# Tuning an antibody against a YCII-related protein

The target is a YCII-related domain-containing protein from Chitinophaga terrae. The site pairs a helical stretch, carrying a tryptophan and acidic side chains, with a neighbouring strand that offers both greasy surface and hydrogen-bond partners.

Target sequence: MGPVDYNSLHHAMVFFERLKENDKRREAFYSCLEQRGKVCLRGNAQNNACEFILFFVSDHSELWELIEQDPGIQSGYCRLTDAYPVLLTATRQTASPSAIK

Starting antibody Fv: VH: DVQLQESGPSLVKPSQTLSLTCSVTGDSITSDFWSWIRKFPGNRLEYMGFVTYGGLANYNPSLKSRISITRDTSKNQYYLDLNSVTTEDTATYYCANYGLEYWGQGTLVTVSA VL: DIVLTQSPATLSVTPGNSVSLSCRASQSVSQLLHWYQQKSHESPRLLIKYADTLESGIPSRFSGSGSGTDFTLSINSVETEDFGMYFCQQRKRMPRTFGGGTKLEIK

In silico complex, binder last:
């Protein structure tokens, strides 16, 4: 199966700098977004200084509306460093939820 | 420490493109996202949009066919282009960061024949 | 678009007295509302983030409260440097919108 049909999906990769450790509110926030299908995966650099989150949204306005609700952004525990619209290419490897690379 | 400074023409003719530059000092423009805001006569503020370092932009829908926000990291500057202006676009234009914590001084642009 | 209605449009006060400025949203913005001050010939200055969080460097006589649709900026013991325009801004929905402002002037 080739790349996901870009016209039917809106994926965005968002990068954060970690300034303080996440709290339970932020973890609950992203767990809720994962259950709603708005967040596909989350990752951190092994030193925990950089976090990235893959969003799936209906448009760019939704992306920024979700990010503004992030407790880490509101509390200053993290800050945004970049965001990219991305095209995902599926692979046949199934070692983790990040099989989408 | 972060300072923003708008520059560009103070007078633009109707139907032309309004082009402004925001110069950022005290930090790299790659450390934040950057916005344009304008204030009309009568003290009405309008959020025009912002651009990310990675190329995402979000524009006020009222402007989306006419507005472009771009950046040049080598000059530590970002830009506003507003096409097809009318006298209704006369305003003081501000640049600011994403969180609207740091604002430029503002520049008045008059659109007049 | 979310409409923010600020009242009163103009508020006259004698220095030393306290005031409250109202901002009402046409739909809930949760606590995603900021307050700005703009003095004559200056750019806007952020005072309050997220309804109630005082920005660093802002005097403690400023405070904010509210959630949902009704928000208040309070200035305890107004000083002469506080006169100017005050704007609320919502960040819940795109496009982000500002209120029409309240002018604080000397009585």
């Amino acid at each position: 199966m080739g790349p996901v049909d870009y016209n039917s999906l809106h994926h965005a990769m968002v990068f954060f700098e970690r300034l303080k450790e996440n709290d339970k509110r932020r973890e609950a926030f992203y767990s809720c977004l994962e259950q709603r299908g708005k967040v596909c995966l989350r990752g951190n650099a092994q030193n925990n200084a950089c976090e990235f989150i893959l969003f799936f949204v209906s448009d760019h306005s939704e992306l920024w509306e979700l990010i503004e609700q992030d407790p880490g952004i509101q509390s200053g525990y993290c800050r945004l460093t970049d965001a990219y619209p991305v095209l995902l290419t599926a692979t046949r490897q199934t070692a983790s939820p990040s099989a989408i690379k | 420490d972060v300072q923003l400074q708008e520059s560009g023409p103070s007078l633009v003719k109707p139907s032309q493109t309004l082009s402004l530059t925001c110069s950022v000092t005290g930090d790299s423009i790659t450390s934040d996202f950057w916005s344009w805001i304008r204030k009309f006569p009568g003290n009405r503020l309008e959020y025009m949009g912002f651009v990310t370092y990675g190329g995402l932009a979000n524009y006020n829908p009222s402007l989306k066919s006419r507005i472009s926000i771009t950046r040049d990291t080598s000059k530590n500057q970002y830009y506003l282009d507003l096409n097809s202006v009318t006298t209704e676009d006369t305003a003081t234009y501000y640049c600011a960061n994403y969180g609207l914590e740091y604002w430029g001084q503002g520049t008045l642009v008059t659109v007049s024949a | 678009d979310i409409v923010l209605t600020q009242s009163p449009a103009t508020l006259s006060v004698t220095p030393g007295n306290s005031v409250s400025l109202s901002c009402r949203a046409s739909q809930s913005v949760s606590q995603l509302l900021h307050w700005y001050q703009q003095k004559s010939h200056e750019s806007p200055r952020l005072l309050i983030k997220y309804a109630d969080t005082l920005e660093s460097g802002i005097p403690s006589r400023f405070s904010g409260s509210g959630s949902g649709t009704d928000f208040t900026l309070s200035i305890n013991s107004v000083e002469t440097e506080d006169f100017g325009m005050y704007f609320c801004q919502q960040r819940k929905r795109m496009p982000r919108t500002f209120g029409g402002g309240t002018k604080l002037e000397i009585k």

Every structure and binding outcome here is computed, so treat each as a plausible guess rather than a measurement.

Antibody residues carry H: for heavy or L: for light, and are numbered sequentially along each chain. Unprefixed residues, such as W64 and L80, belong to the target. Each design makes replacements in the parent sequence, meaning the best design so far, and is compared with it.

## Design 1: H:Y53P

H:Y53, in CDR-H2, rests against D82 and hydrogen-bonds to it through the backbone. Following H:Y53P, the complex shows severely impaired predicted binding.

No reliable binding pose emerges. Proline restricts the backbone and lacks an amide hydrogen, which the loop, with its present neighbouring residues, may not accommodate. The parent sequence stays.

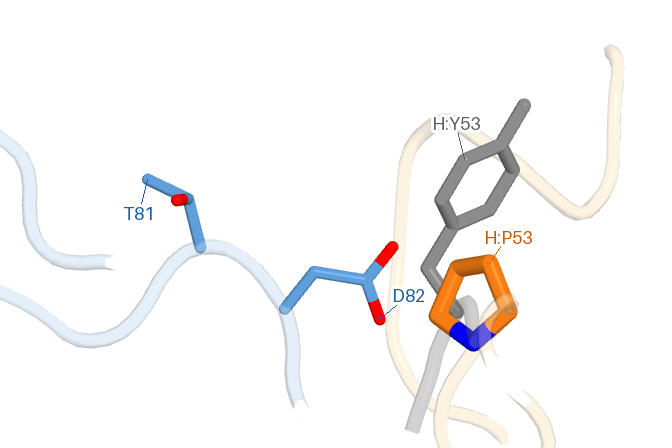
H:Y53P beside T81 and D82, with the old side chain gray, the new one orange and target residues blue. Dashes in these pictures mark polar contacts in a single prediction; the text follows the consensus of the predictions, so the two can differ.

## Design 2: L:R91H

L:R91, in CDR-L3, lies against E68 and forms a salt bridge with it. The predicted outcome for L:R91H, relative to the parent sequence, is a large loss.

The antibody cannot be placed with confidence. Histidine is shorter and mostly neutral, so it may supply neither arginine's reach nor its charge.

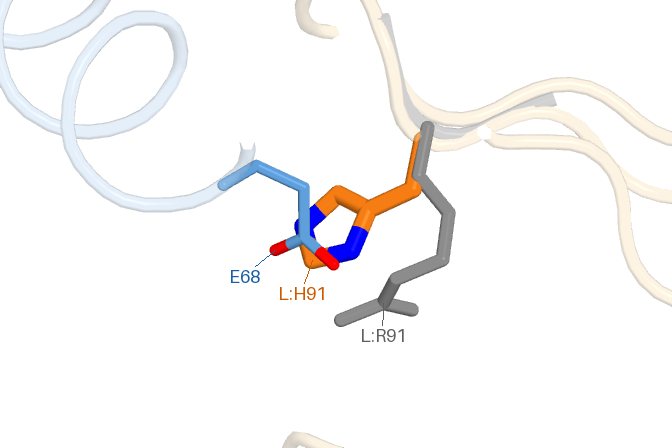
L:R91H beside E68, overlaid on the parent's pose.

## Design 3: H:F33G and H:T52S

H:F33, in CDR-H1, spans W64, L80, T81 and D82. In CDR-H2, H:T52 touches W64 and hydrogen-bonds to the A83 backbone. The computed verdict on replacing them with glycine and serine is strongly detrimental.

The pose becomes uncertain. Removing a ring that bridges helix and strand seems the likelier cause, though neither replacement is tested alone.

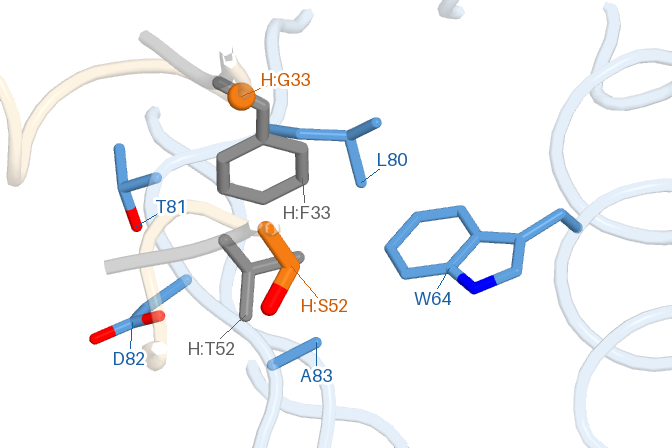
H:F33G and H:T52S on the parent's pose, with W64, L80, T81, D82 and A83.

## Design 4: H:L56E and H:Y98P

H:L56, in CDR-H2, nestles among H60, W64, A83, Y84 and P85. H:Y98, in CDR-H3, contacts W64 and L80 and hydrogen-bonds to E68. My read of the prediction for H:L56E with H:Y98P is a large loss in affinity.

There is no dependable pose to inspect. A charge in a largely nonpolar patch could be costly, as could a proline constraining CDR-H3.

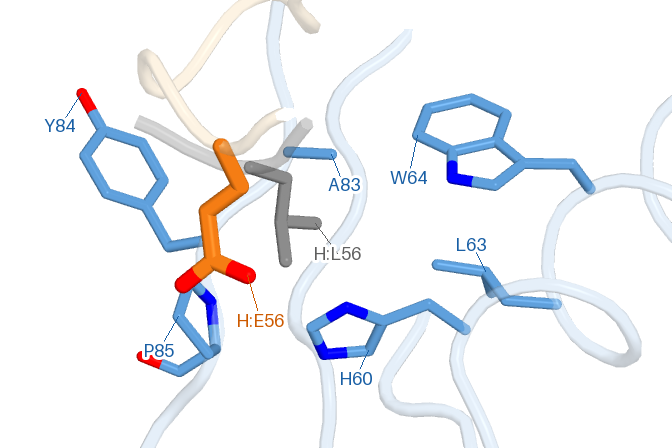
H:L56E on the parent's pose, among H60, L63, W64, A83, Y84 and P85.

## Design 5: H:G54S and H:N58Y

Both positions lie in CDR-H2, where the H:G54 backbone hydrogen-bonds to D82 and H:N58 leans on W64. Under H:G54S and H:N58Y, predicted affinity goes up, and this becomes the parent sequence.

H:S54 keeps the backbone bond, adds a side-chain bond to D82 and meets Y84. H:Y58 only grazes S61 and W64, while H:T52 loses its bond to A83. A small hydroxyl suits an aspartate partner and may explain the gain, but the credit belongs to the pair.

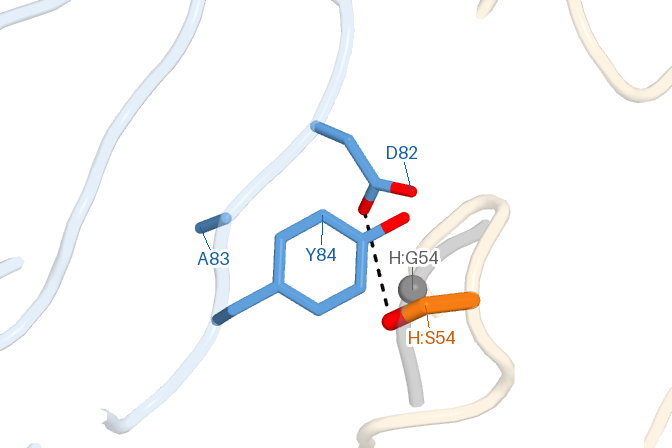
H:G54S with D82, A83 and Y84.

## Design 6: H:S31N

H:S31, in CDR-H1, hydrogen-bonds to R79 through its backbone. In the H:S31N variant, modelled recognition of the target is about equal to that of the parent sequence.

Asparagine makes the same backbone bond, which presumably depends little on the side chain. Serine stays.

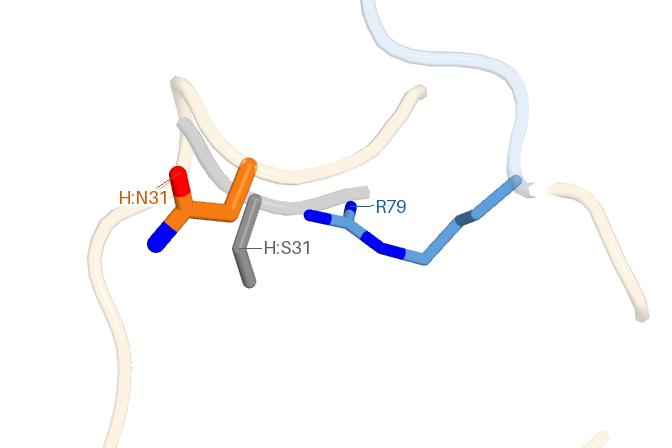
H:S31N next to R79.

## Design 7: H:Y53P and H:A57T

H:Y53 now only brushes D82, and H:A57, also in CDR-H2, has no lasting target contact. Following H:Y53P and H:A57T, the complex shows improved predicted binding, and both carry forward.

H:P53 settles against D82, while H:T57 makes no steady contact. H:T52 trades its contact with W64 for a hydrogen bond to D82. The same proline fares badly in design 1, so context matters: H:S54, H:T57 or H:Y58 may let the loop adopt a shape that suits it.

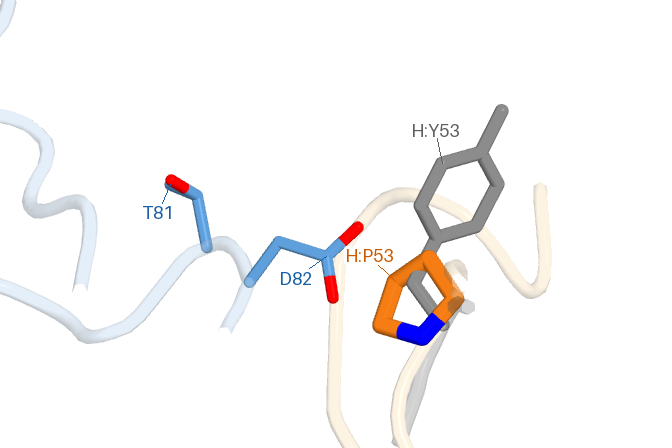
H:Y53P alongside T81 and D82.

## Design 8: H:L56M

In the parent sequence, H:L56 sits against A83 and P85 on the strand. The computed binding outcome for H:L56M is a gain, and methionine is kept.

H:M56 retains those contacts and also reaches L9 and Y84. Its longer, flexible side chain probably fills this nonpolar patch better than branched leucine does.

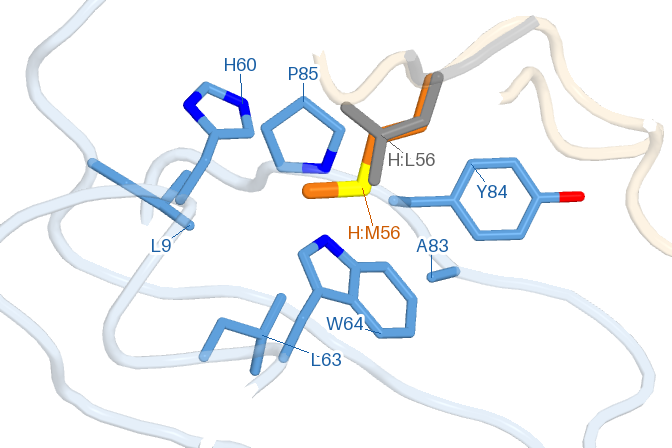
H:L56M among L9, H60, L63, W64, A83, Y84 and P85.

## Design 9: H:F50M and L:R91K

H:F50, in CDR-H2, presses on W64, while L:R91 pairs with E68. For the variant with methionine and lysine in their places, the predicted verdict is heavily detrimental.

H:M50 still touches W64, L:K91 keeps the packing and salt bridge at E68, and H:Y98 gains packing against E68. The contacts do not explain the loss.

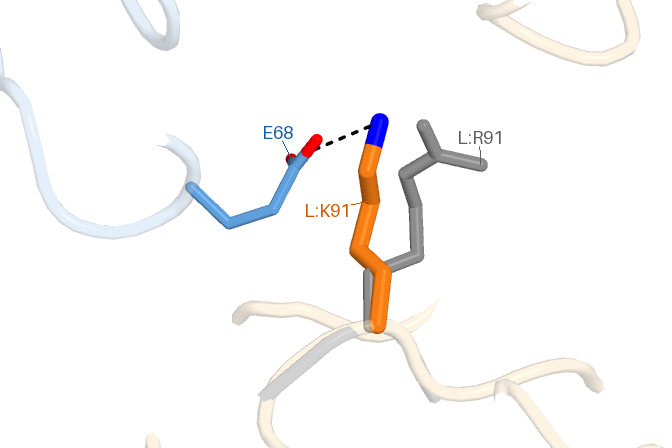
L:R91K next to E68.

## Design 10: H:T57H and L:K92T

H:T57 skims H60, and L:K92, in CDR-L3, lightly touches E65 and Q69. My read on H:T57H with L:K92T is probably no real difference in predicted affinity.

H:H57 still skims H60, L:T92 grazes E65, and L:L32 in CDR-L1 picks up contact with E68. Both replaced positions appear peripheral, and neither replacement is kept.

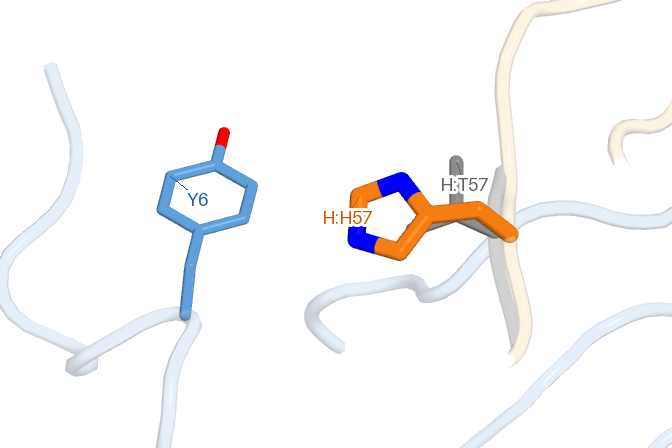
H:T57H shown with target residue Y6.

## Design 11: H:Y98H

H:Y98 hydrogen-bonds to E68 and lies against L80. Under H:Y98H, expected affinity holds roughly steady.

Histidine loses the hydrogen bond and scarcely reaches L80, suggesting that the tyrosine's bond to E68 is dispensable. The parent sequence keeps tyrosine.

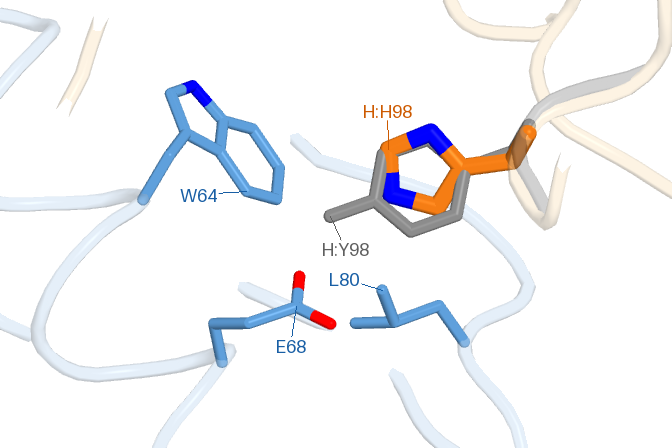
H:Y98H with W64, E68 and L80.

## Design 12: H:S54T and H:Y59G

H:S54 bonds to D82 through backbone and side chain, bonds to the A83 backbone and touches Y84. Further along CDR-H2, H:Y59 rests on Y6. With threonine and glycine in their places, modelled recognition is far poorer than in the parent sequence.

H:T54 keeps most of these contacts and presses on D82, but loses its backbone bond to it. H:G59 lets go of Y6. H:T52 exchanges its D82 bond for contact with W64, and L:L32 meets Q69. Threonine's extra methyl may disturb the D82 network, or glycine may loosen the loop; this design cannot separate the two.

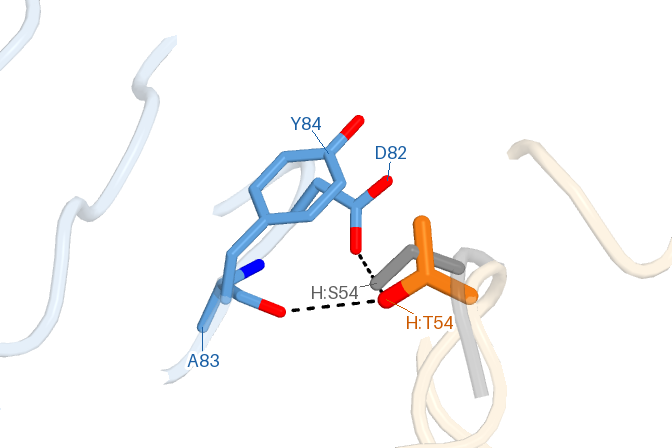
H:S54T beside D82, A83 and Y84.

## Design 13: H:Y98G

This replacement removes the CDR-H3 side chain that contacts E68 and L80. Following H:Y98G, the complex shows impaired predicted binding.

Glycine makes no stable contact, and H:F33 loses touch with T81, although H:T52 gains W64 and L:L32 gains E68. Since histidine is tolerated, the problem may be lost bulk or extra loop flexibility rather than the missing hydrogen bond.

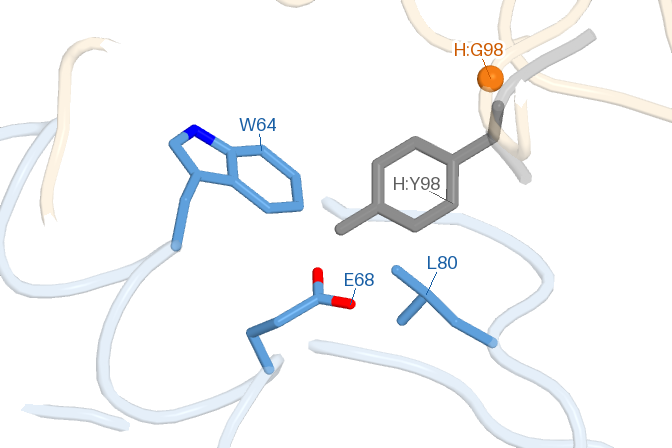
H:Y98G near W64, E68 and L80.

## Design 14: H:S31G and H:Y59F

H:S31 holds R79 through its backbone, and H:Y59 contacts Y6. Against the parent sequence, the computed outcome for H:S31G with H:Y59F is a wash.

H:G31 preserves the backbone bond, as asparagine does, while H:F59 touches Y6 only faintly. Neither original hydroxyl seems essential, and the parent sequence is unchanged.

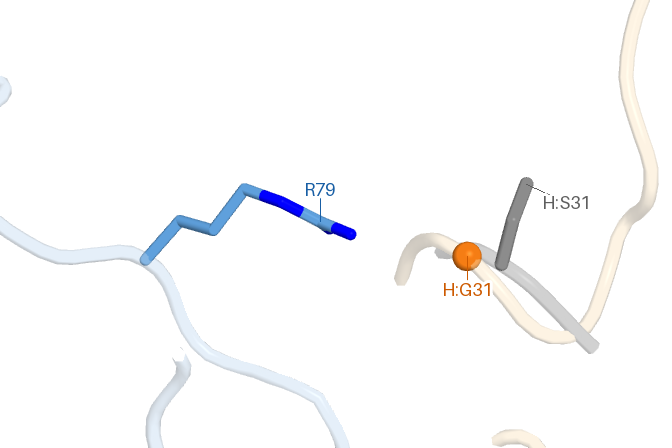
H:S31G beside R79.

## Design 15: L:R96G

L:R96, in CDR-L3, forms a salt bridge with E68. The verdict on L:R96G is that it is inconsequential for predicted binding.

Glycine gives up the bridge and makes no lasting contact. Perhaps L:R91 already compensates the charge on E68 well enough. The replacement is not carried forward.

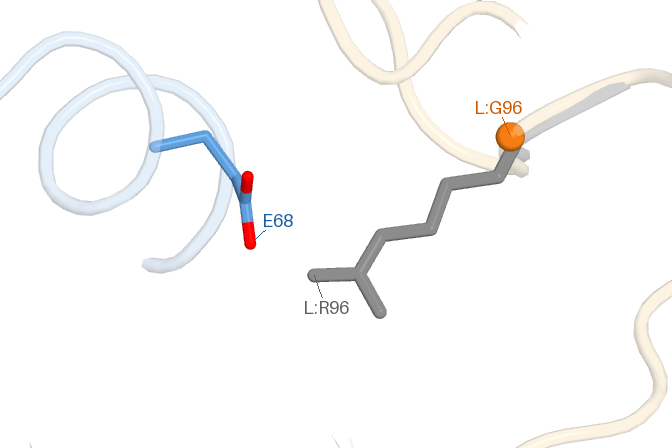
L:R96G shown with E68.

## Design 16: H:F50R and H:Y98V

H:F50 contacts W64, and H:Y98 links E68 and L80. My read on H:F50R with H:Y98V is a steep loss in predicted affinity.

No trustworthy pose results. Arginine may bury a charge beside W64, and branched valine may fit CDR-H3 poorly. Both designs that replace H:F50 fare badly, but each includes another replacement.

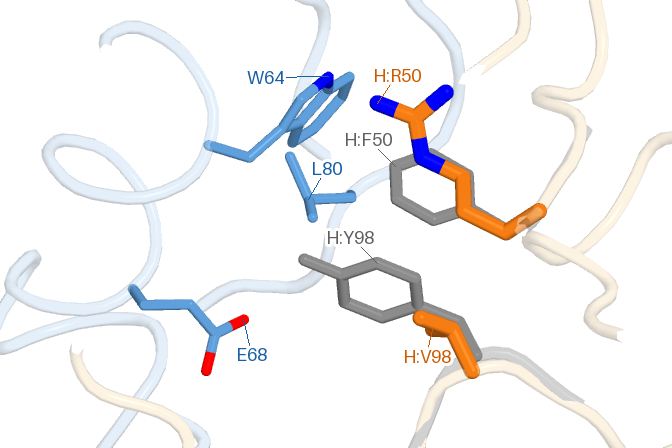
H:Y98V and H:F50R on the parent's pose, with W64, E68 and L80.

## Design 17: H:Y98W and L:K92R

H:Y98 again starts against E68 and L80, while L:K92 brushes E65 and Q69. Under H:Y98W and L:K92R, computed affinity stays about level.

H:W98 spreads across I67, E68, I73 and L80, and L:R92 lies against Q69. However, tyrosine's hydrogen bond and the L:R91 salt bridge to E68 both disappear. Added packing may simply offset lost polar contacts, and neither replacement is kept.

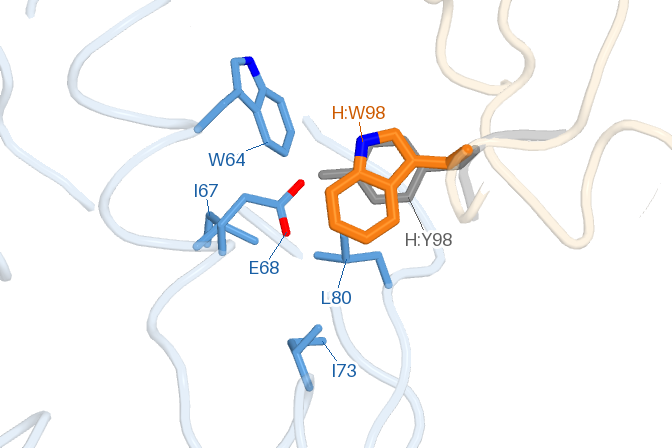
H:Y98W among W64, I67, E68, I73 and L80.

## The resulting antibody

The best overall is design 8, which carries H:Y53P, H:G54S, H:L56M, H:A57T and H:N58Y, all in CDR-H2. It is predicted to bind far better than the starting antibody, with a confidently modelled interface.

Final sequence: VH: DVQLQESGPSLVKPSQTLSLTCSVTGDSITSDFWSWIRKFPGNRLEYMGFVTPSGMTYYNPSLKSRISITRDTSKNQYYLDLNSVTTEDTATYYCANYGLEYWGQGTLVTVSA VL: DIVLTQSPATLSVTPGNSVSLSCRASQSVSQLLHWYQQKSHESPRLLIKYADTLESGIPSRFSGSGSGTDFTLSINSVETEDFGMYFCQQRKRMPRTFGGGTKLEIK

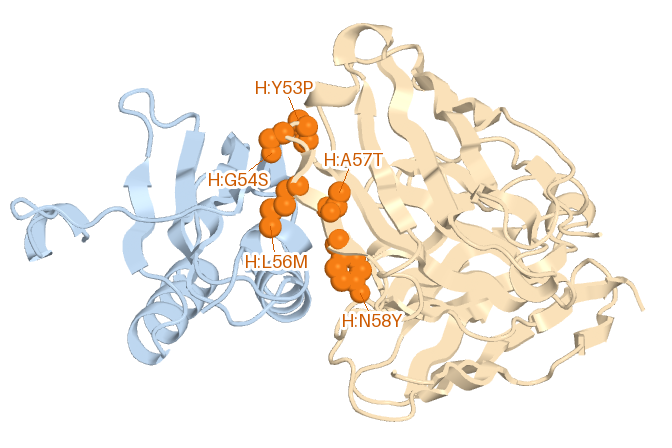
The whole final complex, with the target pale blue, the antibody pale orange and side chains that differ from the start as orange spheres.

## What this target wants from a binder

Along the strand, the predictions favor a CDR-H2 fitted closely around D82, with small hydroxyl side chains at H:T52 and H:S54. H:P53 suits this loop only in the company of the other replacements. The clearest single preference is for flexible, nonpolar H:M56 against L9, A83, Y84 and P85.

Around W64, they favor keeping the aromatic rings of H:F33, H:F50 and H:Y58, although none is tested alone. At H:Y98, tyrosine and histidine both serve, as does tryptophan alongside L:K92R, while glycine costs predicted affinity. On the acidic helix, the best design pairs L:R91 with E68 and the untested L:R93 with E65. Individual salt bridges can be expendable, as L:R96 shows, and the backbone contact at H:S31 accepts different side chains.

The predictions argue against histidine at L:R91. With less certainty, because the replacements come in pairs, they also discourage removing the rings at H:F33, H:F50 or H:Y59, putting a charge at H:M56, and adding a branch at H:S54.